# Designing a nanobody against a streptococcal DNA-entry nuclease

The target is DNA-entry nuclease from Streptococcus: MRKEEIFRLLGVSDETELESLLDYKSVEYADVITEENYFIINRETSKYGIPSIERSGFDIKKHKLLELSMDLNKQPYICEAYLTGESLDTLGSKKRKKLKDPVNWECVASDIFAKKYFHRGHIIGHSLANELVRNIYNKNKKILFVQTAWSNINLQRLNYYSQSYFENMLEEIIKNGKNILYKSKLIYKTKIDKIPIGIQIQAISIDEELSINVFIPNVSPGISIDYTEGKITRLE

The starting nanobody, numbered sequentially along its chain: QVQLVETGGGLVQPGGSLRLSCTASGFTIKLFALTWYRQAPGKQRELVAVIEPGNNSTNYTDSVRGRFTISRDNTKNMVYLQMNSLKPEDTAVYYCNVEYLRSWGQGTQVTVSS

Co-folded model of the target and the binder:
Amino acid sequence: MRKEEIFRLLGVSDETELESLLDYKSVEYADVITEENYFIINRETSKYGIPSIERSGFDIKKHKLLELSMDLNKQPYICEAYLTGESLDTLGSKKRKKLKDPVNWECVASDIFAKKYFHRGHIIGHSLANELVRNIYNKNKKILFVQTAWSNINLQRLNYYSQSYFENMLEEIIKNGKNILYKSKLIYKTKIDKIPIGIQIQAISIDEELSINVFIPNVSPGISIDYTEGKITRLE
Amino acid sequence: QVQLVETGGGLVQPGGSLRLSCTASGFTIKLFALTWYRQAPGKQRELVAVIEPGNNSTNYTDSVRGRFTISRDNTKNMVYLQMNSLKPEDTAVYYCNVEYLRSWGQGTQVTVSS
Repeated sequence: MRKEEIFRLLGVSDETELESLLDYKSVEYADVITEENYFIINRETSKYGIPSIERSGFDIKKHKLLELSMDLNKQPYICEAYLTGESLDTLGSKKRKKLKDPVNWECVASDIFAKKYFHRGHIIGHSLANELVRNIYNKNKKILFVQTAWSNINLQRLNYYSQSYFENMLEEIIKNGKNILYKSKLIYKTKIDKIPIGIQIQAISIDEELSINVFIPNVSPGISIDYTEGKITRLE
Repeated sequence: QVQLVETGGGLVQPGGSLRLSCTASGFTIKLFALTWYRQAPGKQRELVAVIEPGNNSTNYTDSVRGRFTISRDNTKNMVYLQMNSLKPEDTAVYYCNVEYLRSWGQGTQVTVSS
């Protein structure tokens, strides 16, 4: 998708309006080069962004969940974590618990057509933080959100810069010995929106060699989302 | 420790060719967009070429399109820039970079002069 189509689907007029909703940093885009011109938000200035994560008072050798919050409407909002190699989901010997439904899942689950476009998205991926989040299934309202498959996973020829792409890249960096201050924020265009318009992921390595500040839009080819009412419309 | 080492620069006459190599260490390049930048004296560093992860889509700045080719070898952890039909305006220090990493190598000098 092109930048202009993504803005139209999000209901934002331009880059300036989108940036006004985000933490501290400008967002730029690059077109992913395909015949269809798929869009991802990816900024060079993210190399200059420093996450707003407070660093004082923790042991830099130990991973830690620093923040896991909800907004005023009891919707998932912010996750902050310090991630190390001990945080990672190191290969599939561990039994995963069945996921509970995100807040407002009924908006997409009641329509068989709409449901196929959506995943139970995570504010922080299991691959990055399994050892931090394994005991918070009773806090499901803080981790899981209504997310499109296009936004969540890297699909062939559709979207290489999905949330899973950035999570896999961070996992690789952690495996190579970097420790990461991670912040994700679900972006609601208005205070009454039932579905976030996207997720902002910020990360900085302690040595500052890696810095990410990206916005991943919660859109999909083939549908339009009314983020306020949670209504899904098929596009012809 | 992340390191990027560029090689293959040199002095070449107009119309000549060079192949630049970049060896990455301390991480694997497979999941990253990889770029070549260049910086001429007194100018800002500019993007030359990019290769995307996954499908290996490429893009180029207009001044090098059709003359330069970026490629990658994930098994050797290397990035390449094949430069053909070189012009004096291609004279610069060439840097490879990995998306989201702030580390830069020393670069490799390319000089196109008769």

Every structure here is a computed model, and every binding outcome is a prediction rather than a measurement.

## Trial 1: Y100N

The binder's Y100, in CDR3, rests against the target's F166, M169 and I212 and forms a backbone-to-backbone hydrogen bond with S211. Replacing it with asparagine is predicted to destabilize the complex severely. The variant cannot be placed reliably on the target, probably because a small polar amide is a poor cover for three hydrophobic side chains. The starting design remains the incumbent.

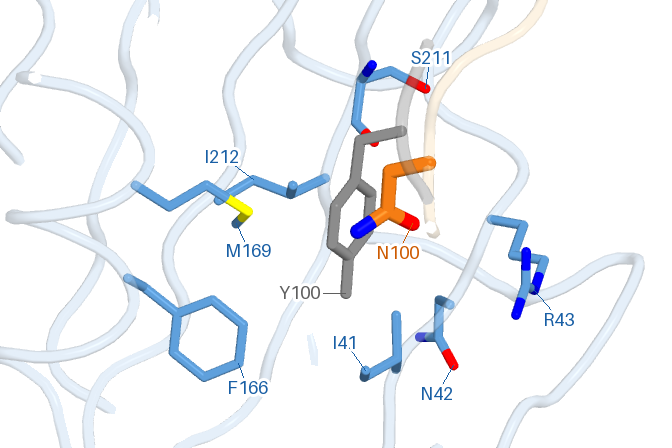
Y100N near the target's F166, M169, S211 and I212, with the old side chain in gray, the new one in orange and target residues in blue. Throughout, dashed lines are the polar contacts of just the one model drawn; the text goes by what most predictions agree on, which may be fewer bonds.

## Trial 2: F32Y

In CDR1, the binder's F32 lies against M169 and I173 on a target helix. Tyrosine adds just one hydroxyl, yet the result is a far poorer predicted binder with no dependable docked position. A plausible reading is that this nonpolar spot fits phenylalanine closely and offers the hydroxyl neither room nor a partner.

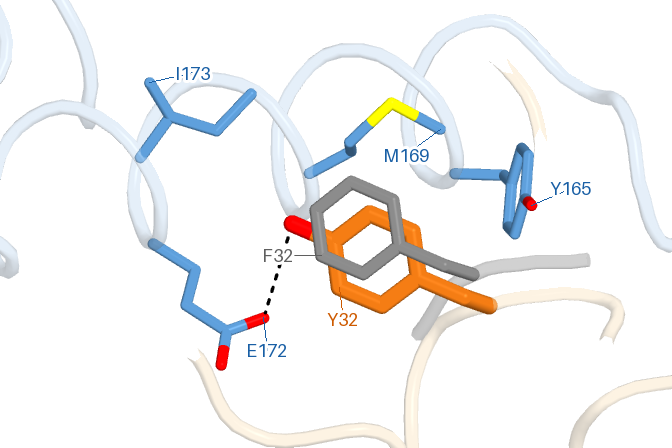
F32Y beside the target's Y165, M169, E172 and I173.

## Trial 3: F32Y and N55Q

The same change to the ring that meets the target's M169 and I173 now comes with N55Q, at a CDR2 position with no lasting target contact. Again the modelled interface deteriorates sharply, and the binder's placement is uncertain. F32Y alone is enough for such a loss, so all we learn about glutamine is that it offers no rescue.

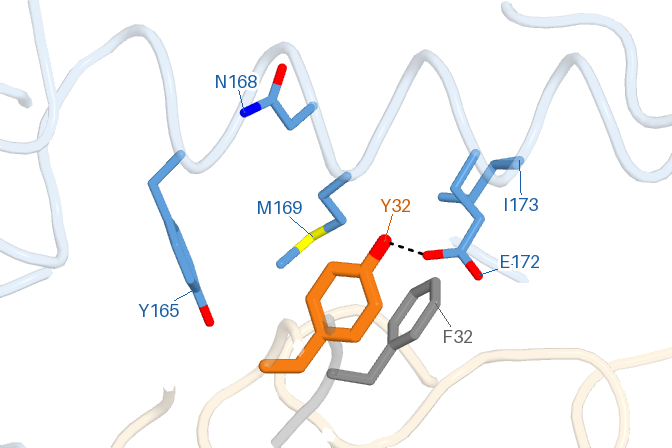
F32Y with the target's Y165, N168, M169, E172 and I173.

## Trial 4: F32D and R102S

Aspartate takes the place of F32 against the target's M169 and I173. Serine replaces CDR3's R102, which touches the target's K47 and E209, pairs backbones with E209 and hydrogen-bonds to S211.

This is a much poorer predicted binder, and no trustworthy arrangement emerges. Putting a charge on a hydrophobic patch is likely costly, as is losing arginine's reach, but their shares cannot be separated.

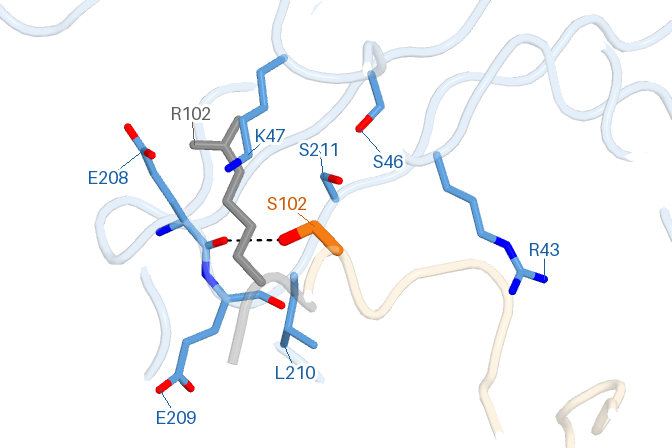
R102S near the target's K47, E208, E209 and S211.

## Trial 5: F32Y and P53S

F32Y, at the contact with the target's M169 and I173, is paired with serine in place of CDR2's P53, which leans on the target's Y165. Together they are predicted to destabilize the complex greatly. The model finds no convincing fit. Serine gives up proline's rigidity and nonpolar surface, but F32Y could explain the result by itself.

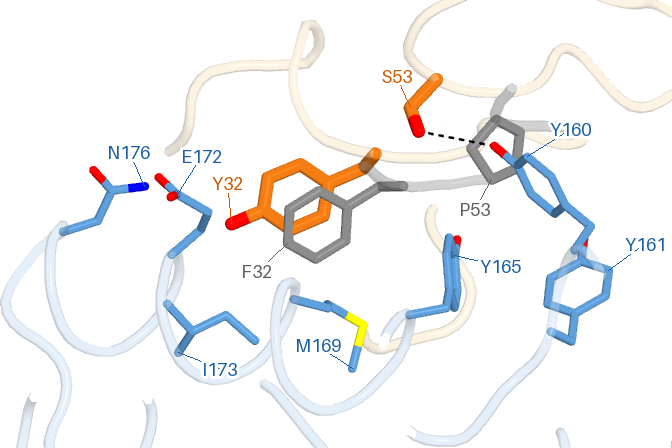
F32Y and P53S among the target's Y160, Y161, Y165, M169 and I173.

## Trial 6: T28R and Y100Q

CDR1's T28, which hydrogen-bonds to the target's E172, becomes arginine. Y100 becomes glutamine at the patch formed by the target's F166, M169 and I212. The modelled interface deteriorates, with the docking left unresolved. Arginine could in principle pair with E172, but any benefit is hidden. Another polar amide at position 100 is the likelier liability, though neither substitution is tested alone.

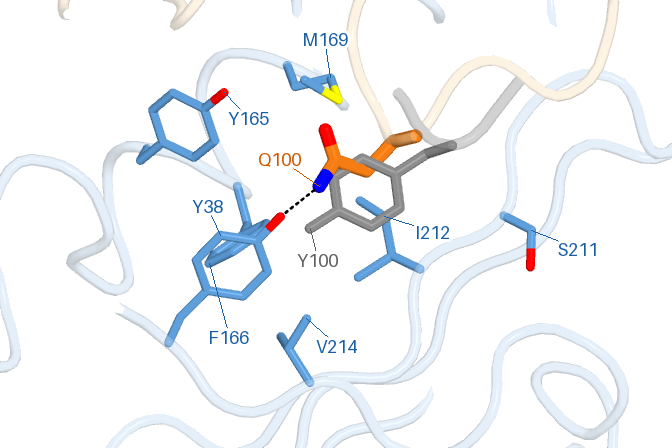
Y100Q near the target's F166, M169, S211 and I212.

## Trial 7: F27P and F32T

Both substitutions replace CDR1 rings: F27 only grazes the target's N176, while F32 sits on M169 and I173. The pair makes a poorer predicted binder, whose position on the target is unclear. Threonine may be too small and polar for the helix surface, and proline may distort the loop. After these trials, the starting design is still the incumbent.

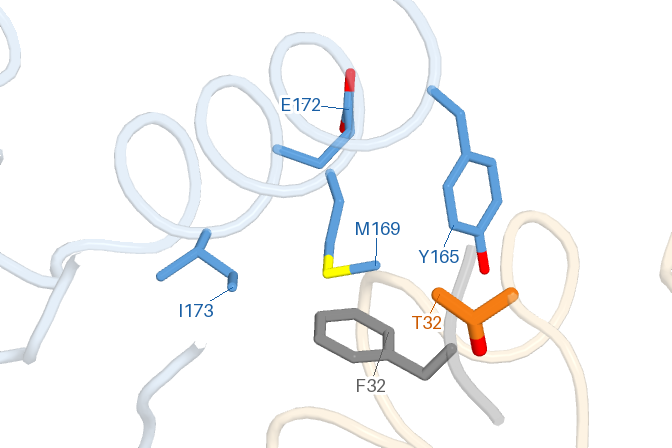
F32T beside the target's Y165, M169, E172 and I173.

## Trial 8: E52Q and E99Y

CDR2's E52 lies against the target's Y161 and hydrogen-bonds to it, while CDR3's E99 has no consistent partner. Changing them to glutamine and tyrosine is predicted to stabilize the complex, and this design becomes the incumbent.

Q52 keeps both interactions with Y161, and Y99 finds no regular contact. The binder's P53 gains contact with Y161, while its T28 loses the bond to E172. Removing two negative charges may help near the target's acidic D31 and E35, but neither substitution can be credited individually.

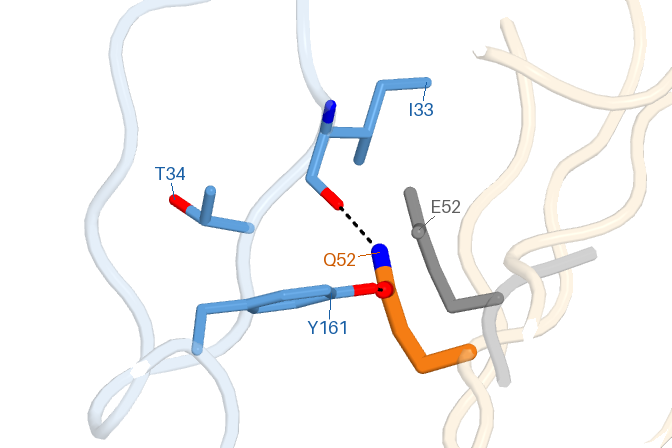
E52Q near the target's I33, T34 and Y161.

## Trial 9: Y99R

The newly installed Y99, which has no persistent contact with the target, becomes arginine. The modelled interface improves, making this the new incumbent, with Q52 and R99 carried forward.

R99 has no stable partner in this model either, so direct contacts do not explain the gain. Attraction between its positive charge and the target's nearby D31 is a reasonable guess.

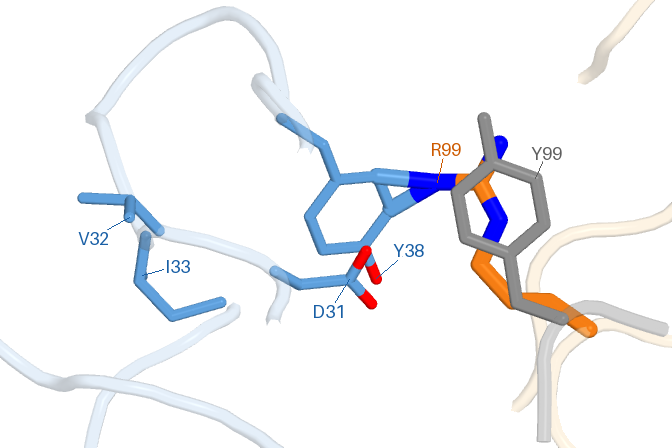
Y99R near the target's D31, V32, I33 and Y38.

## Trial 10: P53F

In the incumbent, the binder's P53 nestles among three target tyrosines, Y160, Y161 and Y165. Phenylalanine here gives a far poorer predicted binder.

F53 touches the same tyrosines, and the binder's N55 even gains contact with Y160, so the contacts do not account for the loss. Proline's compact ring and constrained backbone may hold CDR2 in a shape that a bulkier residue disturbs.

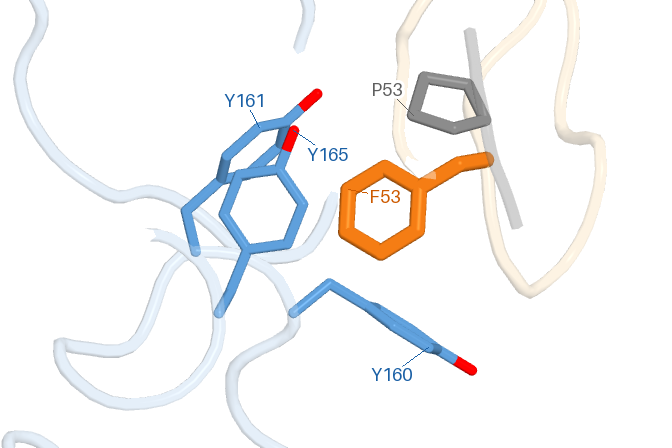
P53F among the target's Y160, Y161 and Y165.

## Trial 11: F32A and G54F

Alanine replaces F32 at the target's M169 and I173, and phenylalanine replaces CDR2's G54, which just brushes the target's Y160. The modelled interface deteriorates badly.

The binder shifts. F54 meets Y160 and Y165, but A32 only skims Y165 and leaves M169 and I173 behind. The binder's P53 loses Y160 and Y161, and its Y100 loses F166. New contacts from the binder's V2 to E209 and L210, and from R99 to D31, apparently cannot make up for the disrupted hydrophobic core.

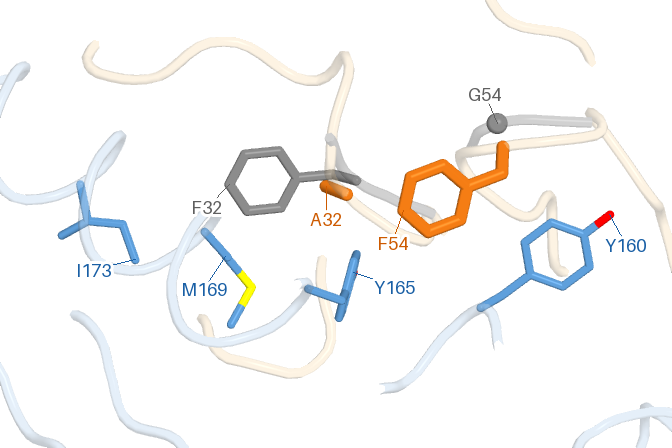
F32A and G54F with the target's Y160, Y165, M169 and I173.

## Trial 12: F27Y

The binder's F27, in marginal contact with the target's N176, gains a hydroxyl. Predicted binding is essentially unchanged, and the incumbent stays.

Y27 reaches the target's I173, N176 and K178, hydrogen-bonding to the last. The binder also moves, and its V2 trades packing against E209 for a backbone hydrogen bond. Extra contacts at this edge may be worth little because water competes for the same partners.

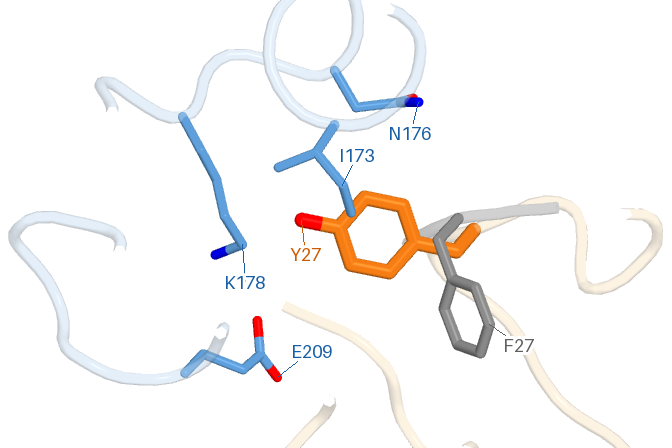
F27Y near the target's I173, N176, K178 and E209.

## Trial 13: Y100R

Arginine replaces the CDR3 tyrosine that covers the target's F166, M169 and I212 and pairs backbones with S211. The substitution is predicted to destabilize the complex heavily, and the model yields no reliable binding geometry. Arginine suits neighboring position 99, but here its charge would presumably face a hydrophobic surface.

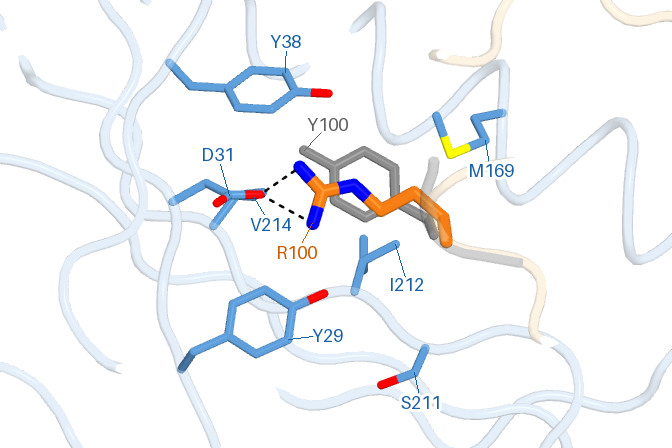
Y100R with the target's D31, Y38, M169, S211 and I212.

## Trial 14: S57H and Y100F

CDR2's S57, which has no sustained target contact, becomes histidine. Y100 loses its hydroxyl at the target's F166, M169 and I212. The result is a better predicted binder, and both substitutions enter the new incumbent.

F100 keeps those contacts and the backbone bond to S211, adding the target's I40 and N42. H57 lies against the target's E35 and hydrogen-bonds to it. The binder's Q52, P53 and N55 all engage the target's Y38, the latter two through hydrogen bonds. A fully nonpolar ring and a better anchored CDR2 could each contribute.

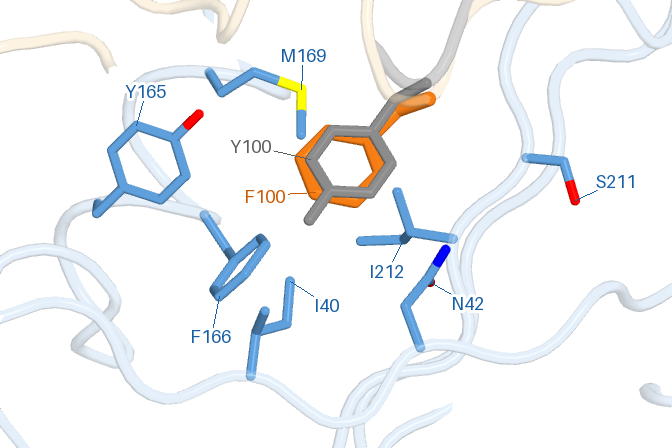
Y100F among the target's I40, N42, F166, M169 and I212.

## Trial 15: R99M and F100L

In this incumbent, R99 forms a salt bridge with the target's D31 and touches I33, while F100 spans I40, N42, F166, M169 and I212. With methionine and leucine in their places, the modelled interface deteriorates.

The binder repositions. M99 takes over I40 and F166 and touches Y161, while L100 sits on M169, I173, L210 and I212, keeping the S211 bond. The salt bridge disappears, along with the binder's L31 bond to Y165 and Q52 contact with Y38. Hydrophobicity alone seems insufficient, though the lost charge and lost ring cannot be weighed separately.

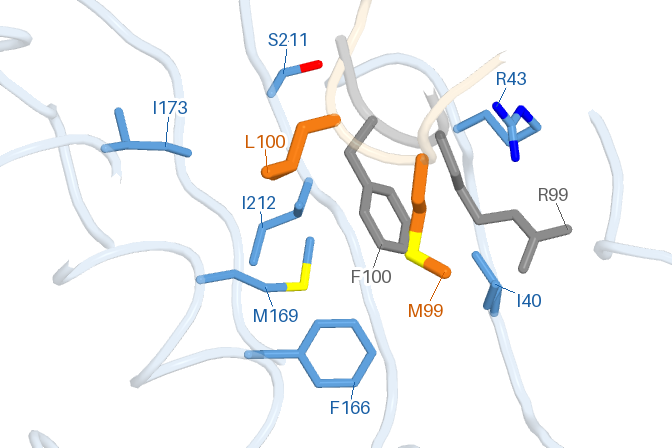
R99M and F100L with the target's I40, F166, M169, I173 and I212.

## Trial 16: F27V and L31F

Valine replaces F27, which lightly touches the target's N176. Phenylalanine replaces CDR1's L31, which lies against the target's N168 and hydrogen-bonds through its backbone to Y165. This variant is a poorer predicted binder.

Both new residues make only glancing contacts, and the binder slides. Its A33 takes up the bond to Y165, F32 gains E172 but loses I173, and Q52 and P53 let go of Y38. Either substitution may have nudged CDR1 out of its favored position.

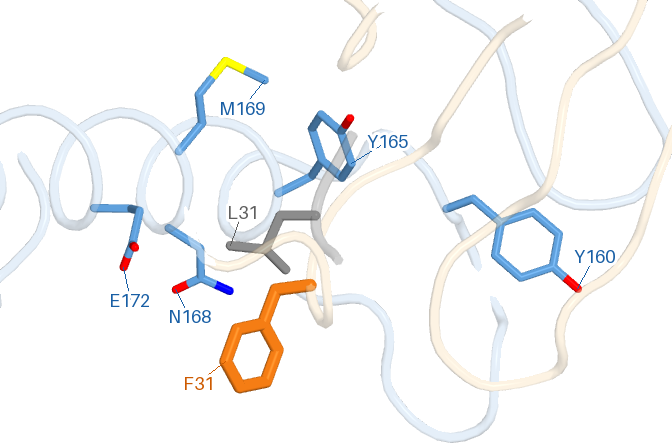
L31F near the target's Y160, Y165, N168, M169 and E172.

## What this target wants

The best design overall comes from trial 14. It carries E52Q, S57H, E99R and Y100F, and is a far better predicted binder than the start, with a confidently modelled interface.

Its sequence: QVQLVETGGGLVQPGGSLRLSCTASGFTIKLFALTWYRQAPGKQRELVAVIQPGNNHTNYTDSVRGRFTISRDNTKNMVYLQMNSLKPEDTAVYYCNVRFLRSWGQGTQVTVSS

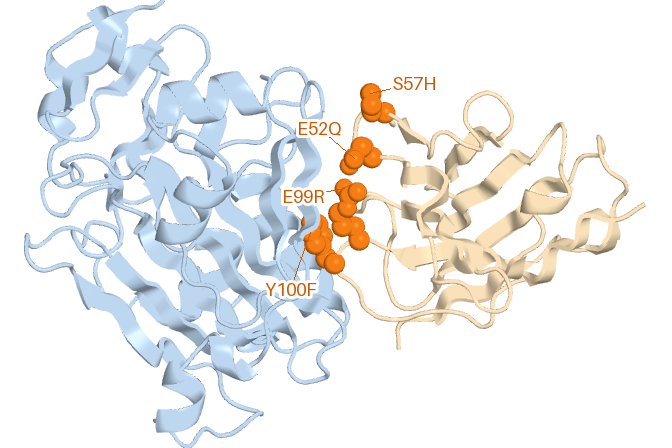
The final complex, with the target in pale blue, the binder in pale orange and the side chains that differ from the start as orange spheres.

The predictions favor two nonpolar rings at the center: the binder's F32 on the target's M169 and I173, and F100 on the patch around I40, F166, M169 and I212. Next to them, the binder's L31 holds the helix at Y165 and N168.

In CDR2, they favor compact P53 against the target's tyrosines, surrounded by hydrogen-bonding side chains: Q52 for E35 and Y161, N55 for Y38, and H57 for E35. In CDR3, positive charge suits the acidic rim, with R99 pairing with the target's D31 and R102 with E208. The backbone of binder residues 100, 102 and 103 also bonds to the target's S211 and E209.

The models argue against small polar or charged residues at binder position 100, even an added hydroxyl at 32, and a bulky ring at 53. Additional contacts are no guarantee of better predicted binding, especially when they displace the ones that carry the interface.